User: The target is the type VI secretion system tube protein Hcp from Candidatus Rokubacteria bacterium.

Target sequence: MAFDAFIKIGNIKGESTDLKHKDEIEVLSFSWGVIQPSQQGGRAAGRADVQDFTIVKRLDKSSPLLFAAACHGDHFNEATFTARKAGGTAVEFYKVTMSDVLVSSVRPGGSAGGETLPLEEVSLNFGALKIEVTPQDQEGKPGTPVAALCNSHR

Starting minibinder: SSDAEYIRVDGSPDADPEEQLRQARKLIRNPTRLNLAIAAAILEILRFQGASPRIVREAEDLLREVEEKQAQ

Backbone model:
């Protein structure tokens, strides 16, 4: 894997032993996006639909807690996703902070054809999302951060 | 008709680096604060995934463009 990724969902503990992300959930892949309805001049007629933040992770001690949270509709104040270059000492180039978080689904195997694997796909719905990107310069040092906040259409 | 535009930040091993570049370029053409942040996320992911030297170089060039537009 080209980078290390971690997610902290409220107080749910995973199995990370990373010094900066101890007890967080280790993440193997992630995606999220924005769907924007469009028309001529679309800004005035439609609002963006921010898709749930989706991760793929190995089964770990967080798995039964995430399942229970999805079943009960538990609400978490915050979830924080972090990615950095593999090796544990690189700049954390990407951070996503989600507010008013619900676990919207937990799916073993994560996708079509993923049955019986020790993986699961977890989707988070949220009220707001903040993106922070810290590019590295040519010497590998942190550059100027780029940040934005998006409210969900929840 | 084309009722929706879909913009994805995709950190999976199955992501298509050319499509991610195309999305980043489109975002930079319409440089709202949100679009620049999404473009920067896509481009840094492409840099670290390192699909090819060309992809990495283009991502680096576009990140400089993001920085320039952010200063405007």
């Amino acid at each position: 894997m080209a980078f290390d990724a971690f997610i902290k969902i409220g107080n749910i503990k995973g199995e990370s032993t990373d010094l900066k992300h101890k007890d967080e959930i280790e993440v193997l892949s992630f995606s999220w996006g924005v769907i924007q309805p469009s028309q001529q001049g679309g800004r005035a007629a439609g609002r963006a639909d921010v898709q749930d933040f989706t991760i793929v992770k190995r089964l770990d001690k967080s798995s039964p807690l995430l399942f229970a949270a999805a079943c009960h509709g538990d609400h978490f104040n915050e979830a924080t996703f972090t990615a950095r270059k593999a090796g544990g000492t690189a700049v954390e180039f990407y951070k996503v902070t989600m507010s008013d978080v619900l676990v919207s689904s937990v799916r073993p195997g994560g996708s079509a054809g993923g049955e019986t694997l020790p993986l699961e796909e977890v989707s988070l719905n949220f009220g707001a999302l903040k993106i922070e990107v810290t590019p590295q310069d040519q010497e590998g040092k942190p550059g100027t951060p780029v940040a934005a906040l998006c409210n969900s259409h929840r | 008709s084309s009722d929706a535009e879909y913009i994805r930040v995709d950190g999976s091993p199955d992501a298509d680096p050319e499509e991610q570049l195309r999305q980043a370029r489109k975002l930079i053409r319409n440089p709202t604060r949100l679009n620049l942040a999404i473009a920067a996320a896509i481009l840094e992911i492409l840099r670290f995934q390192g699909a090819s030297p060309r992809i990495v170089r283009e991502a680096e060039d576009l990140l400089r463009e993001v920085e320039e537009k952010q200063a405007q």

All structures and binding changes here are computed predictions, not measurements.

The first step is D3N+I7Q+E44N. Binder D3 and I7 form backbone hydrogen bonds with target S38 and V34, while E44 meets target F93, V133, P135 and Q136. Is this variant worth synthesizing for tighter binding?

Reply: No, it is predicted to bind far worse, with no reliable placement on the target. The loss can't be assigned to any single replacement.

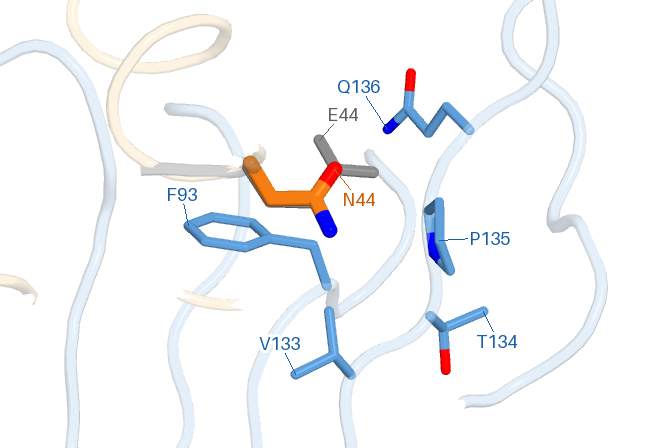
E44N overlaid on the earlier pose near target F93, V133 and P135, with the old side chain gray, the new orange and target residues blue. The close-ups each come from a single predicted structure, whose polar contacts are dashed; a bond that most other predictions lack is treated as absent in the text.

User: Binder Y6 lies against target Q51 and hydrogen-bonds to it. Is binding lost with Y6L?

Reply: Yes, predicted binding declines sharply, and the docking becomes uncertain. Leucine lacks tyrosine's hydrogen-bonding hydroxyl, which may matter in this sequence.

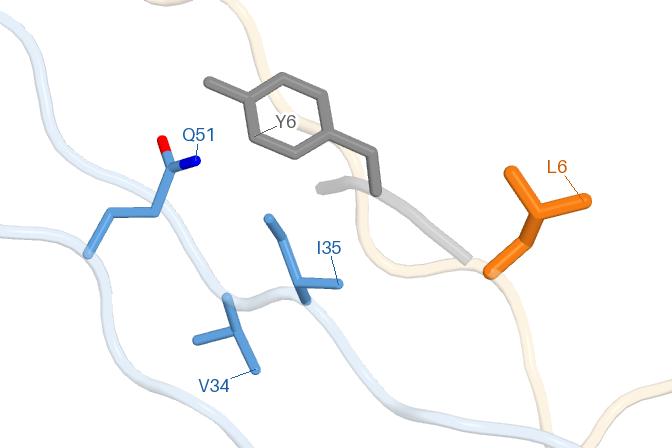
Y6L overlaid on the earlier pose beside target V34, I35 and Q51.

User: Binder loop residue P13 grazes target S29. Would P13L make the complex more or less stable?

Reply: Much less stable in the prediction, with no clear binding mode. So faint a contact explains little; proline's rigidity may shape the loop.

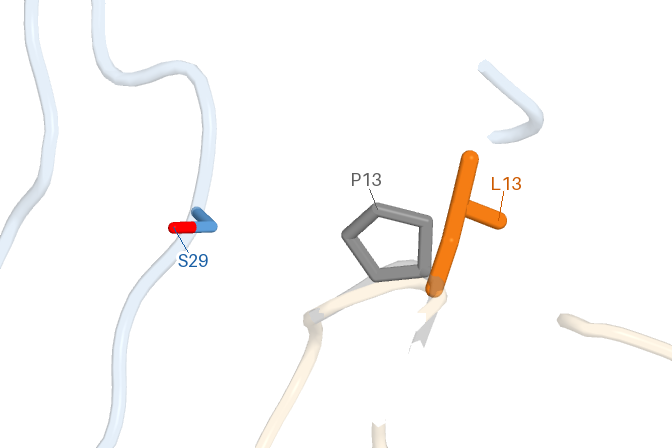
P13L beside target S29.

User: Binder strand residue R8 hydrogen-bonds to target S31. True or false: R8E binds less well than the running best.

Reply: True, predicted binding is far weaker. Glutamate touches S31 without the hydrogen bond, so that loss or the reversed charge may be responsible.

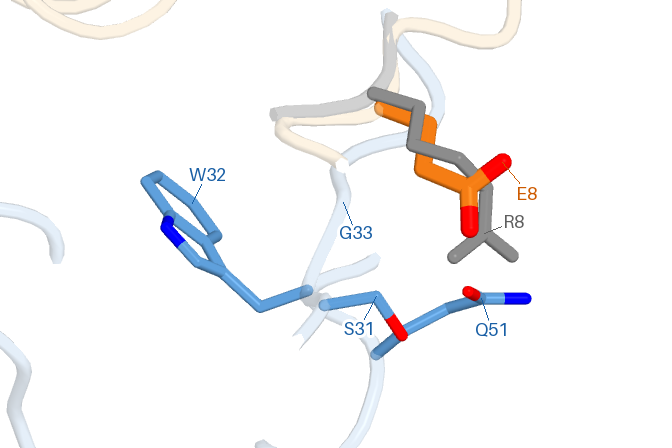
R8E with target S31, W32, G33 and Q51.

User: Next is Y6L+A37V+L46V. Binder Y6 contacts target Q51, A37 touches target I131, and L46 has no consistent partner. Is this worth making for tighter binding?

Reply: Yes, likely: predicted binding improves, making this the running best. L6 touches target G33 and Q51, and V37 reaches target I131, V146, A147 and A148, although binder E44 loses target P135 and Q136. Valine may fill that hydrophobic patch better, but its effect isn't isolated. Y6L, damaging alone, is carried forward in this combination, so context matters.

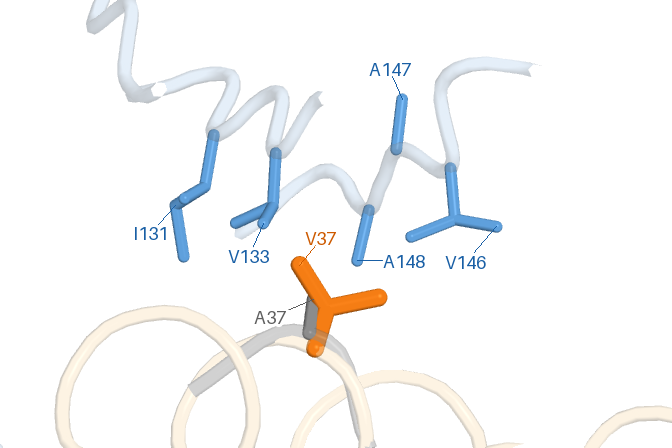
A37V among target I131, V133, V146, A147 and A148.

User: Binder E44, in the second helix, now rests against target F93. Is binding lost with E44Y?

Reply: No, the prediction shows a gain, and E44Y is kept. Tyrosine contacts target F93, V133 and P135 and hydrogen-bonds to the Q136 backbone. Its ring probably suits this largely nonpolar surface better than a charged carboxylate.

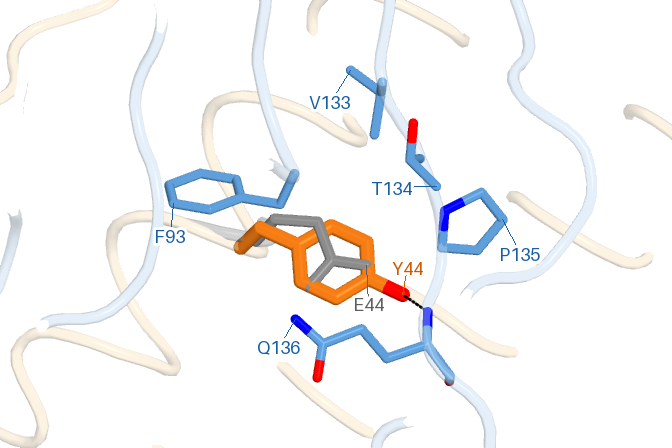
E44Y with target F93, V133, P135 and Q136.

User: Binder loop residue S12 brushes target S29 and F30. Would S12V make the complex more or less stable?

Reply: Far less stable, as modelled, with no dependable arrangement. The contacts don't explain it; perhaps branched valine distorts the loop.

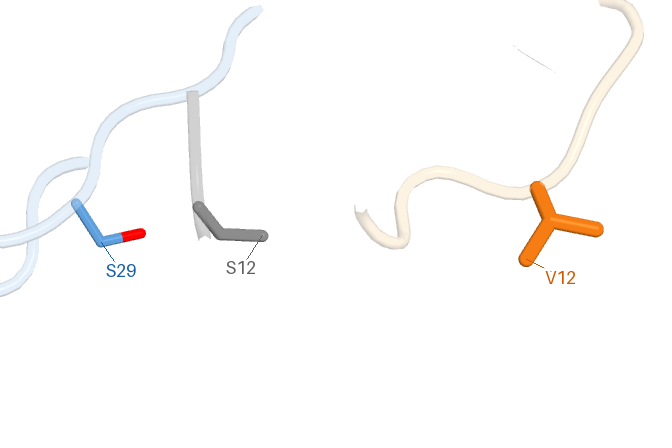
S12V overlaid on the earlier pose near target S29.

User: Binder Q49 sits against target F3. True or false: with Q49R, binding falls below the running best.

Reply: False; it is predicted to bind better, and Q49R joins the running best. Arginine touches target A2, while binder I7 and L27 gain contact with target Q36. The benefit may come from a subtle repositioning of the binder.

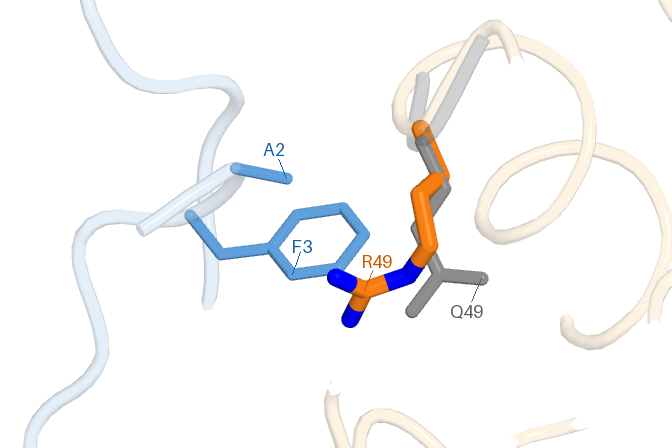
Q49R beside target A2 and F3.

User: Binder I7 pairs with target V34 and touches Q36, P13 skims target S29, and A41 meets target Y94. Is I7T+P13L+A41G worth synthesizing for tighter binding?

Reply: No, expected binding is far worse, and the binder's position is unresolved. P13L was already harmful alone, though a more polar strand and a helix-loosening glycine could contribute.

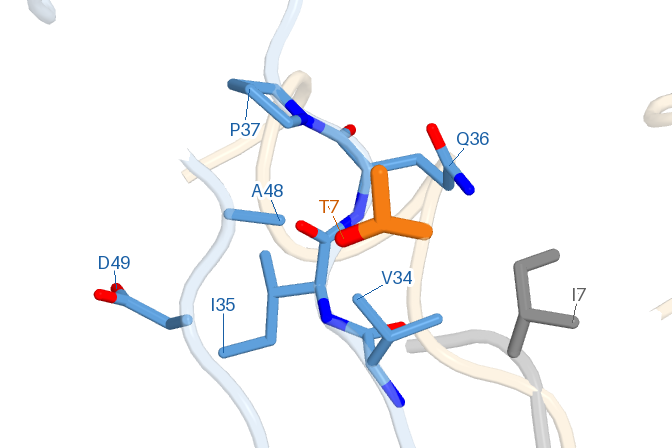
I7T overlaid on the earlier pose near target V34, I35 and Q36.

User: Binder E5 pairs with target Q36, V9 contacts target W32 and Y94, and I45 touches target F3, F30 and F93. Is binding lost with E5I+V9I+I45D?

Reply: Yes, computed binding drops steeply, leaving no trustworthy pose. Placing charged aspartate among phenylalanines is a plausible cause, though it isn't tested alone.

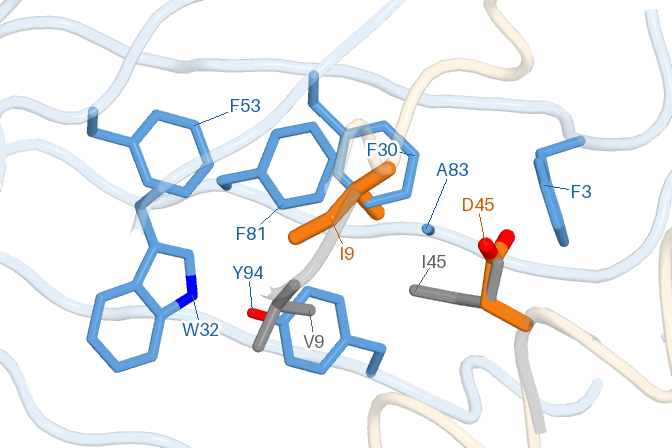
V9I+I45D overlaid on the earlier pose near target F3, F30, W32 and Y94.

User: Binder V9 bonds to the backbone of target W32 and nestles against W32 and Y94. Would V9M make the complex more or less stable?

Reply: Much less stable, by prediction. Methionine keeps those contacts, but binder L6 loses target V34 and Q51, and L27 loses target Q36. The longer side chain may displace the strand.

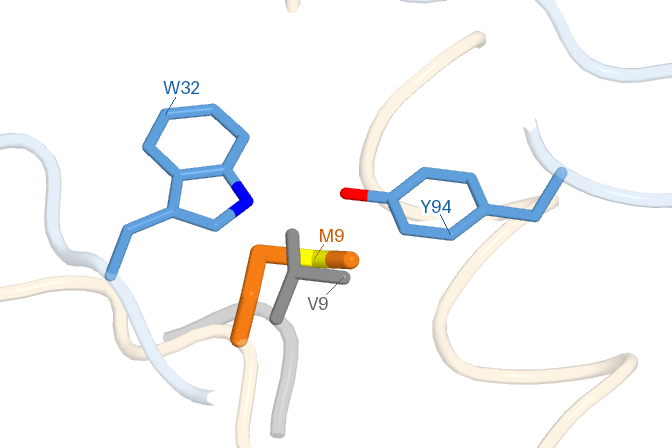
V9M with target W32 and Y94.

User: Binder G11 bonds to target F30's backbone, L27 touches target Q36, and F48 meets target F3, K85 and F93. True or false: G11L+L27V+F48L binds less well than the running best.

Reply: True, far less well in the prediction, which gives no convincing docking. The loop may need glycine's backbone freedom, but these replacements' effects are entangled.

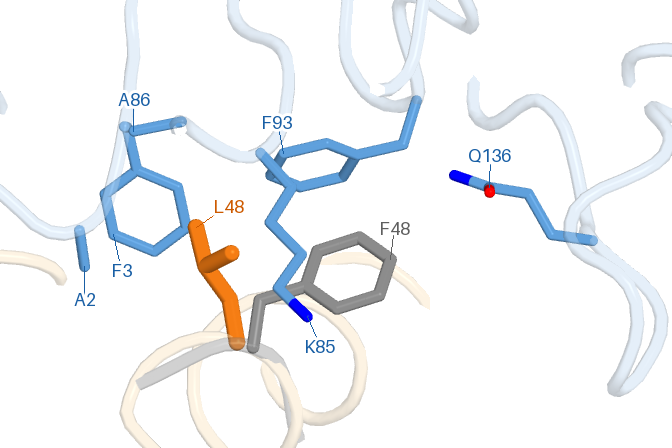
F48L overlaid on the earlier pose near target F3, K85 and F93.

User: Binder A41 faces target Y94. Is A41M worth making for tighter binding?

Reply: No, it is expected to bind far worse. Methionine reaches target W32, Y94, I131 and V133, but binder L6 loses target V34, I35 and Q51. Extra bulk under the helix may pry the strand away.

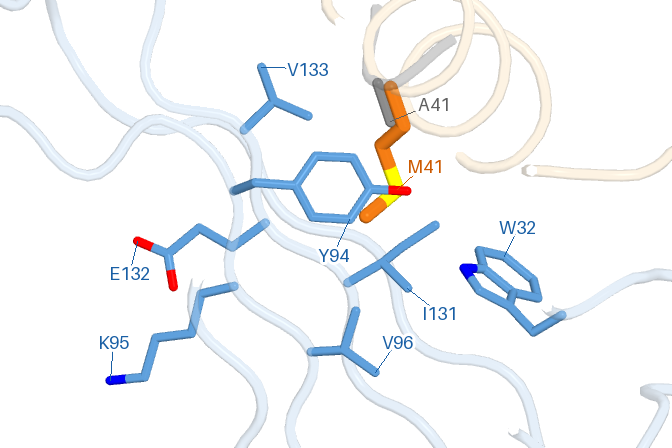
A41M among target W32, Y94, I131 and V133.

User: Binder strand residue D10 lightly touches target F30 and S31. Is binding lost with D10I?

Reply: Yes, modelled binding falls heavily, and the placement is uncertain. Those slight contacts don't account for it; aspartate might support the adjoining loop.

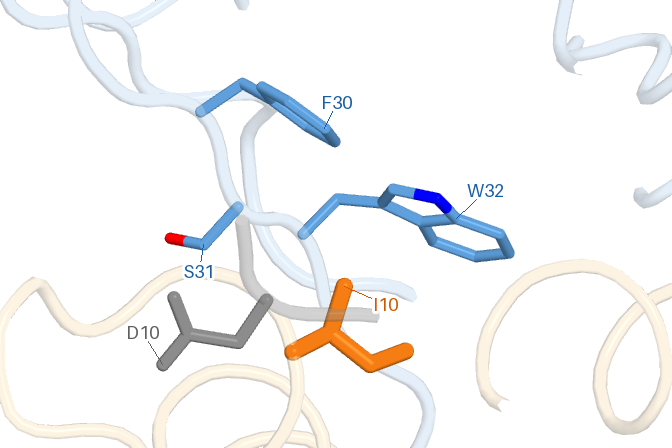
D10I overlaid on the earlier pose beside target F30, S31 and W32.

User: Binder R33 hydrogen-bonds to target A147's backbone. Would R33K make the complex more or less stable?

Reply: About equally stable, as predicted, so the running best keeps R33. Lysine only grazes target A147 and A148, suggesting the hydrogen bond contributes little.

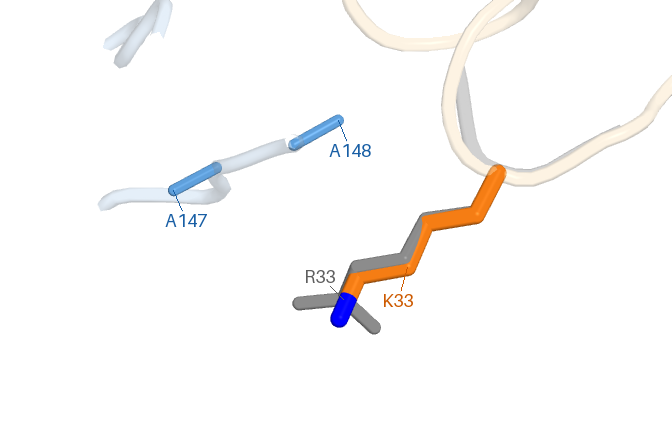
R33K beside target A147 and A148.

User: Binder F48 lies against target F3, K85 and F93. True or false: F48L alone binds less well than the running best.

Reply: True, predicted binding is much weaker. Leucine keeps K85 and F93 but misses F3, and binder I45 loses target F3 and F93. The larger aromatic ring probably holds this cluster together.

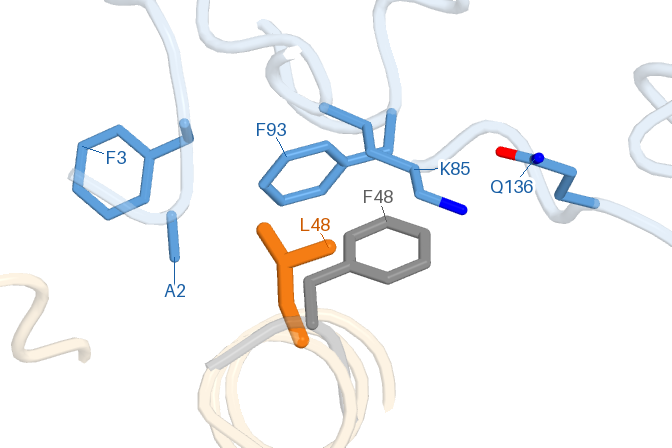
F48L with target F3, K85 and F93.

User: Which design is best overall?

Reply: The one carrying Y6L+A37V+E44Y+L46V+Q49R, predicted to bind far better than the start.

Final sequence: SSDAELIRVDGSPDADPEEQLRQARKLIRNPTRLNLVIAAAILYIVRFRGASPRIVREAEDLLREVEEKQAQ

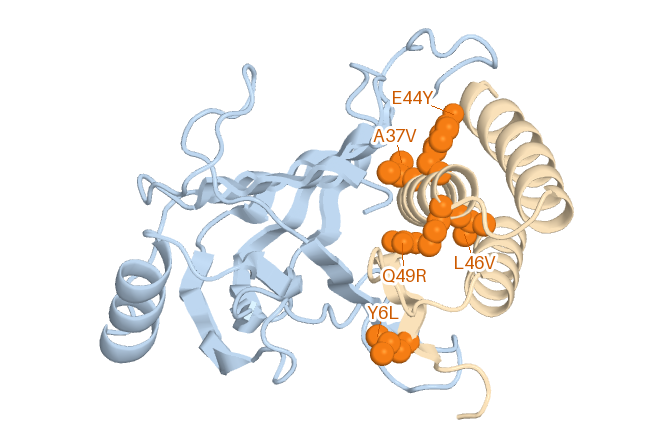
The final complex, with the target pale blue, the binder pale orange and side chains changed from the start as orange spheres.

User: What does this target want from a binder?

Reply: The predictions favor a strand and a helix working together. Binder E5, I7, V9 and G11 pair through their backbones with target Q36, V34, W32 and F30. Along that stretch, arginine is preferred to glutamate at 8, and compact valine to methionine at 9.

On the binder's helix, they favor small A41 against target Y94, aromatic Y44 against target F93, V133 and P135, and hydrophobic I45 with aromatic F48 against target F3 and F93. Binder R49 helps, V37 may help, and position 33 tolerates lysine.

They argue against added bulk at binder positions 9 and 41, leucine at 48, hydrophobic replacements at D10, S12 and P13 despite their faint contacts, and probably a charge at 45.